# Mutating a nanobody against a GHKL domain-containing protein

The target was a GHKL domain-containing protein from *Flavonifractor plautii*, possibly a single domain of it: MFAFQFAKIIVPYQYPNELIDGGEFLNQLLYEECTELESEGFLVKQIPMFNSGYFCRLHIGDIRRSFDNIFSNLRKYADPKIPIVITEKEQQNQICVMIENYKSKQPLKTASHKIGLMTIQTLVEQNGGSVNIEHDITKFSIEILLPVMQVPDCNSDI

The starting nanobody, numbered sequentially along its chain, was: QVQLVESGGGSVQAGGSLRLSCAASGKTSSLLLMGWFRQAPGKEREGVAALNIRGGITYYADSVKGRFTVSLDNAKNTVYLQMNSLKPEDTALYYCAAAEYVSYNPFAPEIYDYWGQGTQVTVSA

This is the structural model for those sequences.
């Protein structure tokens, strides 16, 4: 339940590449993004990361910028009457974050939209991850995969 | 698929108490949130209380804080709503709801995946 304490966490102005607990980081990042989004009239439902100890080597600024772009797109294109669904899990040495929304506007494939998606993909891939995008007339889905570092057998003298 | 069945409704005089039950069956292991809603005639459905199943965190509408208590019996897959100090304005059809997700807005009906049929609560002056 640590992730639900609603503590305000201030990340330093500089985000070097660092080894972090990826689930805890993403839970806090998503908490911040989702509470802001809900204050603007959107609905979010979520399966958060429940377990800890999945360490990732990430440039925090890149990942935060990726999610800022994802949430900017949600503000522009998501139907606020249908909950945005966010699922976080660890599987096969990756953390998977899936974000799915229904579309509120006719899908316009603007240059700005395409550049935003390319920016997300570039930043995630620079961190060793991958991005999967699926959509149709009614729904949009983006999946972020981040590699979990192998640590020595963690029965865990650390 | 999850099925929800409410019970425990009835009539009571103001100041009285009732305990509602919501028995969940089916694939209940995927549930993360359970809530109670109510709807009076001519009014919109409103959230009353909710419970985060894994963390035990509870939520209450301001109109019922201090009077109503939501609780969970994991062994019976049953959520209870203890309603004390009942008022005529608590008269409504009470619904149990459940979701496979958590939310920061547990009183939005759109969050919930499963709904019961409702049980009537009537509070006379």
């Amino acid at each position: 339940m640590f992730a639900f304490q609603f503590a305000k966490i201030i990340v330093p102005y500089q985000y070097p590449n660092e080894l972090i607990d990826g689930g805890e980081f993403l839970n806090q990042l998503l908490y911040e993004e989702c509470t802001e989004l809900e204050s603007e009239g959107f609905l979010v439902k979520q399966i958060p990361m429940f377990n800890s100890g999945y360490f990732c080597r990430l440039h925090i600024g890149d990942i935060r910028r990726s999610f800022d772009n994802i949430f900017s797109n949600l503000r522009k294109y998501a139907d606020p009457k249908i909950p945005i669904v966010i699922t976080e899990k660890e599987q096969q040495n990756q953390i998977c974050v899936m974000i799915e929304n229904y579309k509120s506007k006719q899908p316009l494939k603007t240059a700005s939209h395409k550049i935003g998606l390319m920016t997300i993909q570039t930043l995630v891939e620079q961190n060793g991850g991958s991005v999967n995008i699926e959509h149709d007339i009614t729904k949009f889905s983006i999946e972020i995969l981040l590699p979990v570092m192998q640590v020595p057998d963690c029965n865990s003298d650390i | 698929q999850v099925q929800l069945v409410e019970s425990g409704g009835g009539s009571v005089q103001a100041g009285g108490s009732l305990r509602l039950s919501c028995a969940a069956s089916g694939k209940t292991s995927s549930l993360l949130l359970m809530g109670w809603f109510r709807q009076a005639p001519g009014k919109e459905r409103e959230g009353v209380a909710a419970l985060n199943i894994r963390g035990g965190i509870t939520y209450y509408a301001d109109s019922v804080k201090g009077r109503f208590t939501v609780s969970l019996d994991n062994a019976k897959n049953t959520v209870y709503l203890q309603m004390n100090s009942l008022k005529p304005e608590d008269t409504a059809l009470y619904y149990c709801a459940a979701a496979e997700y958590v939310s920061y807005n547990p009183f939005a009906p759109e969050i919930y995946d499963y709904w019961g049929q409702g049980t009537q609560v009537t509070v006379s002056a």

All structures and binding effects described here were computed, not measured.

## 1. Leu32→Glu + Tyr104→Arg + Ile111→Trp

The starting nanobody was the first template. Its CDR1 Leu32 touched target Ile47 and Phe50. In CDR3, Tyr104 lay against the target helix at Tyr31, Cys34 and Thr35, and Ile111 met target Lys45 and Pro83.

With these mutations, predicted binding came out far weaker, and the template stayed. No reliable pose emerged. Charge beside hydrophobic residues or tryptophan's bulk may have hurt, but the effects could not be separated.

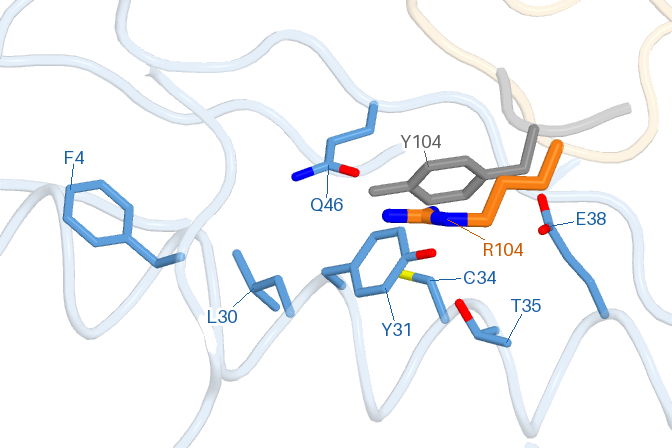
Tyr104→Arg near target Tyr31, Cys34, Thr35 and Glu38, with the old side chain gray, the new one orange and target residues blue. In every panel, a dashed line is a polar contact in that particular model; some don't hold up in repeat predictions, and the text doesn't count them.

## 2. Val102→Ala

In CDR3, Val102 hydrogen-bonded backbone to backbone with Gln46, on a target strand, and rested against Gln46 and Pro48.

With alanine in place, the binder was predicted to bind worse, so valine stayed. The backbone bond survived, but the side-chain packing disappeared, as did binder Tyr104's contact with target Thr35. A methyl group was probably too small here.

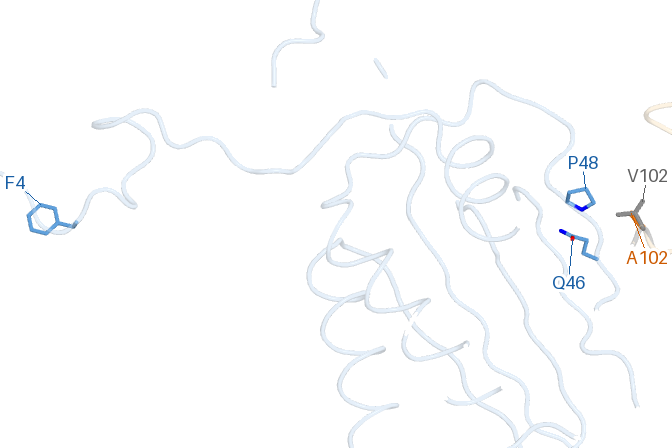
Val102→Ala beside target Gln46 and Pro48.

## 3. Gly55→Pro + Val102→Ile + Tyr104→Arg

Gly55, in CDR2, had no lasting target contact. Val102 sat on the target strand and Tyr104 on the helix.

This mutant appeared in the model to bind more tightly and became the template. Ile102 kept valine's contacts, while Pro55 stayed off the target. Arg104 exchanged tyrosine's helix contacts for a salt bridge with target Glu38 and a hydrogen bond to Gln46. Binder Asn105 gained target Leu43, and binder Ile111 lost its packing against Lys45. The charge pairing may have helped, though no mutation could be credited alone.

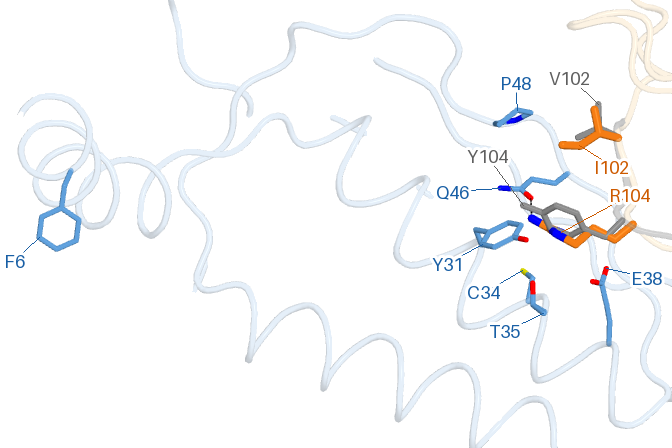
Tyr104→Arg and Val102→Ile near target Tyr31, Glu38, Gln46 and Pro48.

## 4. Leu32→Gln + Ile102→Thr + Ser103→Thr

Leu32 touched target Phe50, Ile102 contacted Gln46 and Pro48, and CDR3 Ser103 hydrogen-bonded to the backbone of target Val44.

Computed binding came out much weaker, and the template was kept. Both threonines preserved the existing hydrogen bonds, and Thr102 added one to the Gln46 backbone, but Gln32 only grazed Phe50. Lost nonpolar packing at binder positions 32 and 102 may have outweighed the added bond.

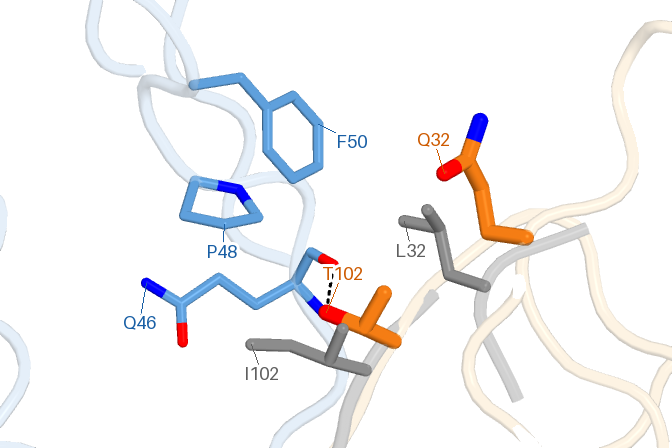
Ile102→Thr and Leu32→Gln with target Gln46, Pro48 and Phe50.

## 5. Arg54→Thr + Ser103→Gly + Asp113→Gln

CDR2 Arg54 leaned on target Phe50. In CDR3, Ser103 bonded to target Val44 and Asp113 formed a salt bridge with Lys45.

With these in place, the binder was expected to bind far worse, and none was adopted. It could not be positioned reliably. Shortening the arginine, deleting the hydroxyl and neutralizing the aspartate could each have contributed.

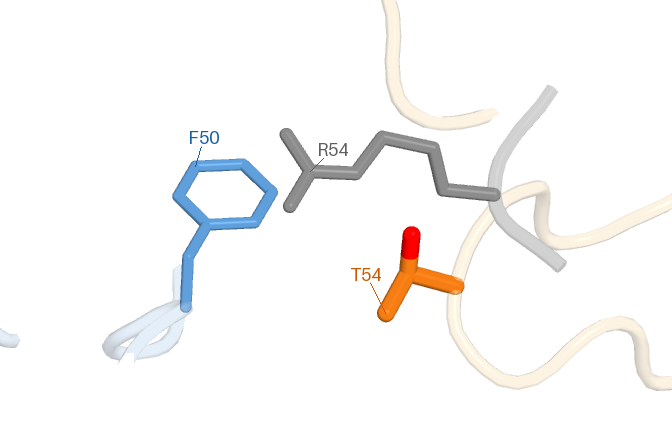
Arg54→Thr beside target Phe50.

## 6. Leu32→Ile + Tyr101→Glu + Glu110→Ile

Leu32 met target Phe50. In CDR3, Tyr101 spanned target Lys45, Gln46, Ile47 and Val85, while Glu110 touched Leu43 and Pro83.

The modelled mutant appeared to bind much less tightly and was dropped. Its placement was uncertain. Replacing a broad aromatic ring with a charge on partly hydrophobic strands was a plausible cause, though untested alone.

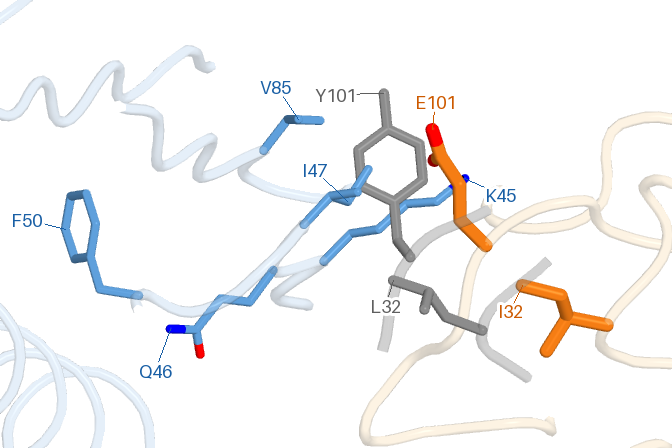
Tyr101→Glu and Leu32→Ile near target Lys45, Ile47, Phe50 and Val85.

## 7. Arg104→Tyr

Arg104 paired with target Glu38 and hydrogen-bonded to Gln46.

With tyrosine restored, predicted binding came out far weaker, so arginine stayed. Tyr104 touched target Tyr31 and Cys34 and hydrogen-bonded to Glu38 and Gln46, and binder Asn105 also bonded to Glu38. Losing the salt bridge may have mattered in this template, but the contacts did not explain so large a drop.

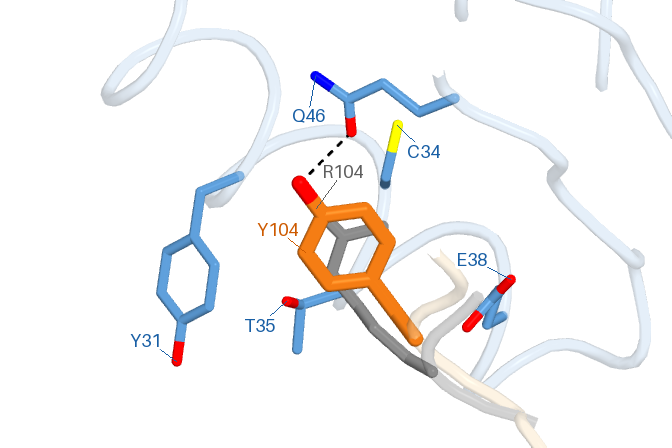
Arg104→Tyr among target Tyr31, Cys34, Glu38 and Gln46.

## 8. Ala99→Asp + Ile102→Thr + Arg104→Tyr

CDR3 Ala99 had no persistent target contact. Ile102 lay against target Gln46 and Pro48, and Arg104 paired with Glu38.

Together, these mutations were predicted to improve binding, and all entered the template. Asp99 formed a salt bridge with target Lys45, Thr102 kept Gln46 but lost Pro48, and Tyr104 met Tyr31, Thr35 and Gln46. Binder Ile111 regained its packing against Lys45, while binder Asn105 and Ala108 slipped from Leu43. Since tyrosine alone had fared badly, its value apparently depended on its companions. The new salt bridge was a likely contributor, but was not isolated.

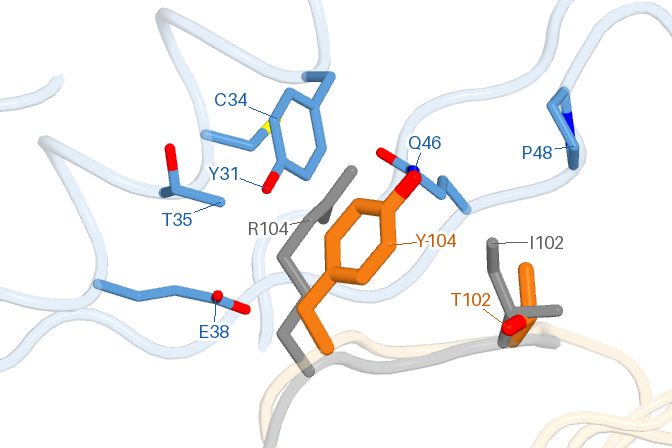
Arg104→Tyr and Ile102→Thr near target Tyr31, Thr35, Gln46 and Pro48.

## 9. Ser103→Leu + Glu110→Asp + Asp113→Asn

Ser103 bonded to target Val44 and touched Lys45, Glu110 met Leu43 and Pro83, and Asp113 paired with Lys45.

In the prediction, this mutant bound far less tightly, leaving the template unchanged. No dependable pose was found. Leucine could not supply serine's hydroxyl, and the shorter Asp110 may have fallen short of the target, but neither effect was separable.

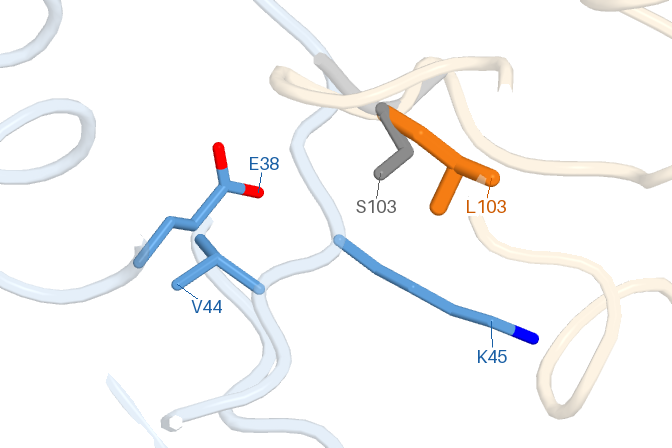
Ser103→Leu beside target Glu38, Val44 and Lys45.

## 10. Asp113→Leu

Binder Asp113 and Asp99 both formed salt bridges with target Lys45.

With leucine, computed binding came out about equal, and aspartate was retained. Leu113 made no lasting target contact. Asp99 may have been enough to satisfy the lysine's charge.

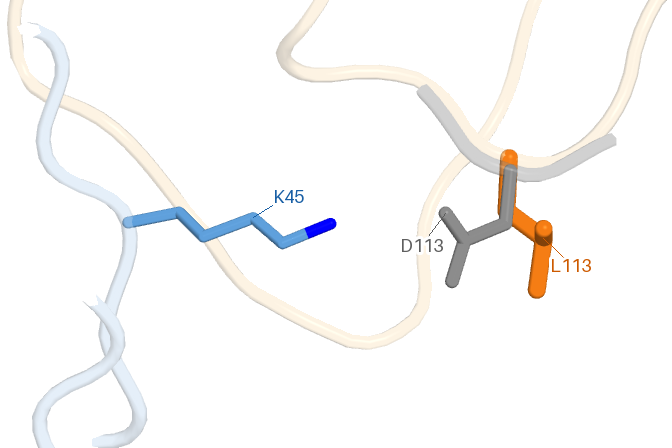
Asp113→Leu near target Lys45.

## 11. Asp113→Gln

This mutation put a neutral amide in place of the same partner of target Lys45.

The binder was expected to bind about the same, and the template stayed. Gln113 also lost steady contact with the target. Polar and nonpolar replacements thus agreed in suggesting that this salt bridge was dispensable with Asp99 present.

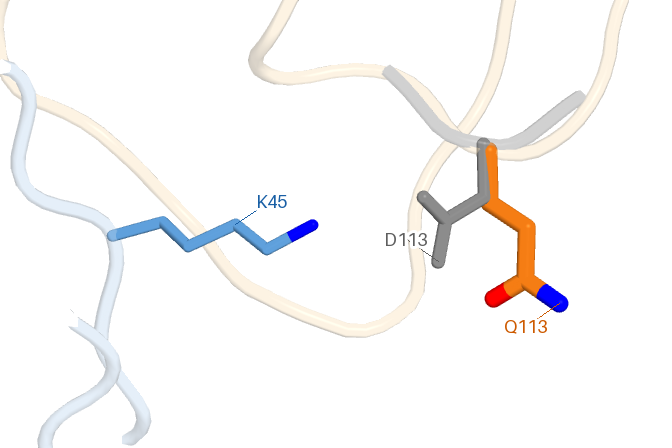
Asp113→Gln near target Lys45.

## 12. Leu32→Asn + Asp99→Glu + Tyr104→Val

Leu32 touched target Ile47 and Phe50, Asp99 lay against Lys45 in a salt bridge, and Tyr104 met Tyr31, Thr35 and Gln46.

The modelled binder appeared to hold much less tightly and was set aside. Asn32 only brushed leucine's partners, and Glu99 kept the salt bridge without the packing. Val104 met target Tyr31, Cys34 and Glu38. Binder Asn105 gained a hydrogen bond to Glu38, while binder Ile111 lost its backbone bond to Lys45. Looser packing at several positions may have added up.

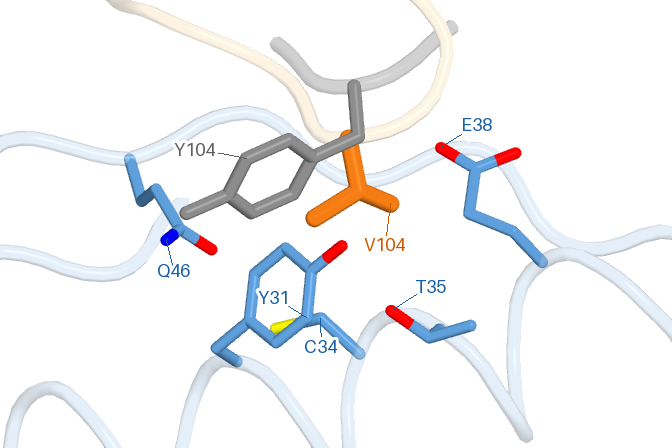
Tyr104→Val against target Tyr31, Cys34, Thr35 and Glu38.

## 13. Glu100→Phe

Glu100, in CDR3, only skimmed target Ile47.

With phenylalanine, predicted binding came out about level, so glutamate stayed. Phe100 made the same marginal contact, suggesting that this side chain contributed little to the interface.

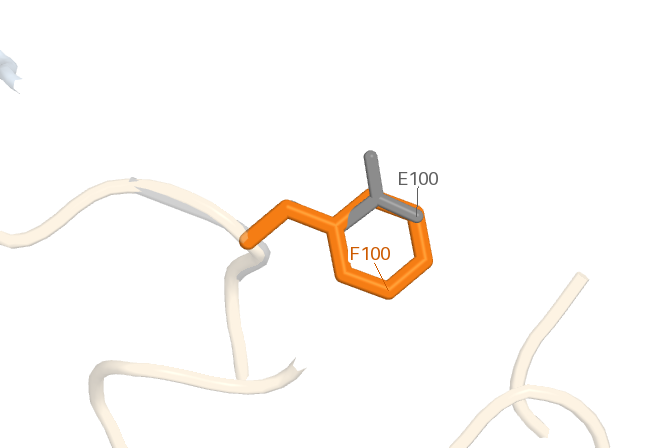
Glu100→Phe, with no target residue close enough to be drawn.

## 14. Ala108→Pro

Ala108, in CDR3, made only glancing contact with Leu43 on the target strand.

With proline in place, the binder was predicted to bind better, and this mutant became the template. Pro108 settled against Leu43. Binder Ser103 gained a hydrogen bond to target Glu38, which binder Asn105 now also touched. Proline's ring probably supplied nonpolar surface and may have stiffened the loop in a useful shape.

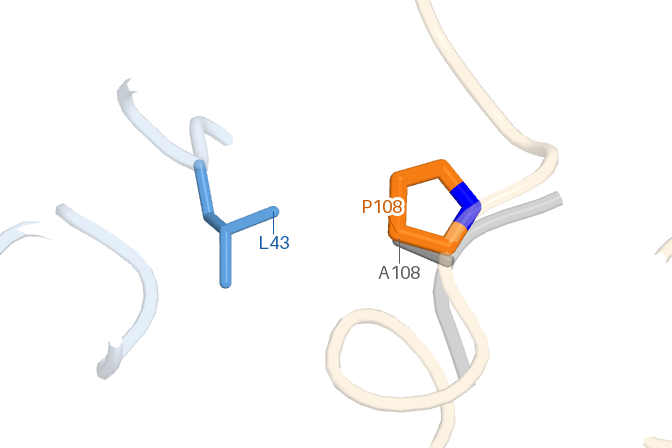
Ala108→Pro beside target Leu43.

## 15. Glu110→Tyr

Binder Glu110 rested against target Leu43.

With tyrosine, the binder appeared in the model to bind far less tightly, and glutamate was kept. No trustworthy pose emerged, and the old contact did not explain the size of the loss. Since isoleucine and aspartate here had also appeared in poor mutants, glutamate's length and charge may both have mattered.

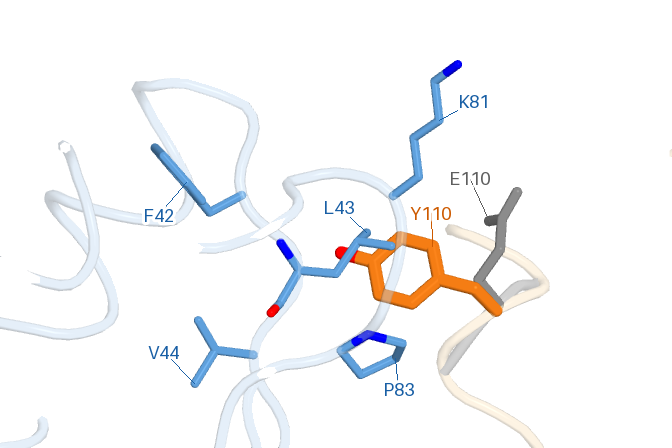
The Glu110→Tyr mutant laid onto the template's pose, near target Leu43, Lys81 and Pro83.

## What the target wants from a binder

Mutant 14 was the best overall, with a confidently modelled interface and far stronger predicted binding than the start. Its net changes were Gly55→Pro + Ala99→Asp + Val102→Thr + Ala108→Pro, giving: QVQLVESGGGSVQAGGSLRLSCAASGKTSSLLLMGWFRQAPGKEREGVAALNIRPGITYYADSVKGRFTVSLDNAKNTVYLQMNSLKPEDTALYYCAADEYTSYNPFPPEIYDYWGQGTQVTVSA

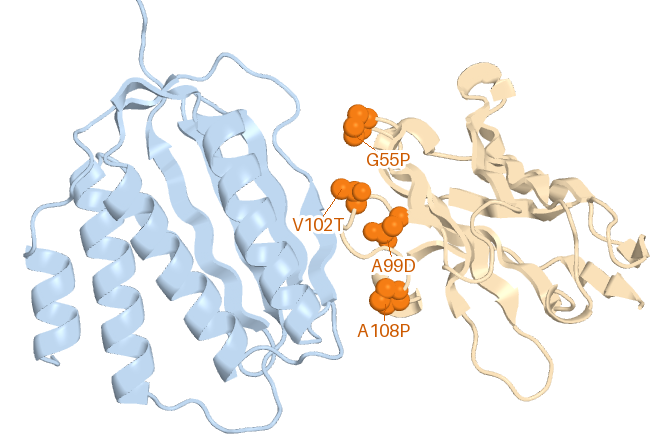
The final complex, with the target pale blue, the binder pale orange and side chains differing from the start as orange spheres.

The predictions favored a CDR3 running along the target strand from Leu43 to Ile47. That meant aromatic Tyr101 across the strands, a branched side chain at 102 with its backbone bonded to target Gln46, and a small hydroxyl at 103 for target Val44 and Glu38. Target Lys45 suited binder Asp99 and Ile111, while Leu43 suited Pro108 and Glu110. Binder position 104 faced the helix, with arginine or tyrosine favored depending on the accompanying mutations. Binder Leu32 and Arg54 covered target Phe50, though these, like positions 99, 101, 103 and 111, were never varied alone.

Binder positions 100 and 113 tolerated the replacements tried with Asp99 present. The predictions argued against alanine at 102 and tyrosine at 110 and, less directly, against replacing Leu32, Tyr101 or Ser103.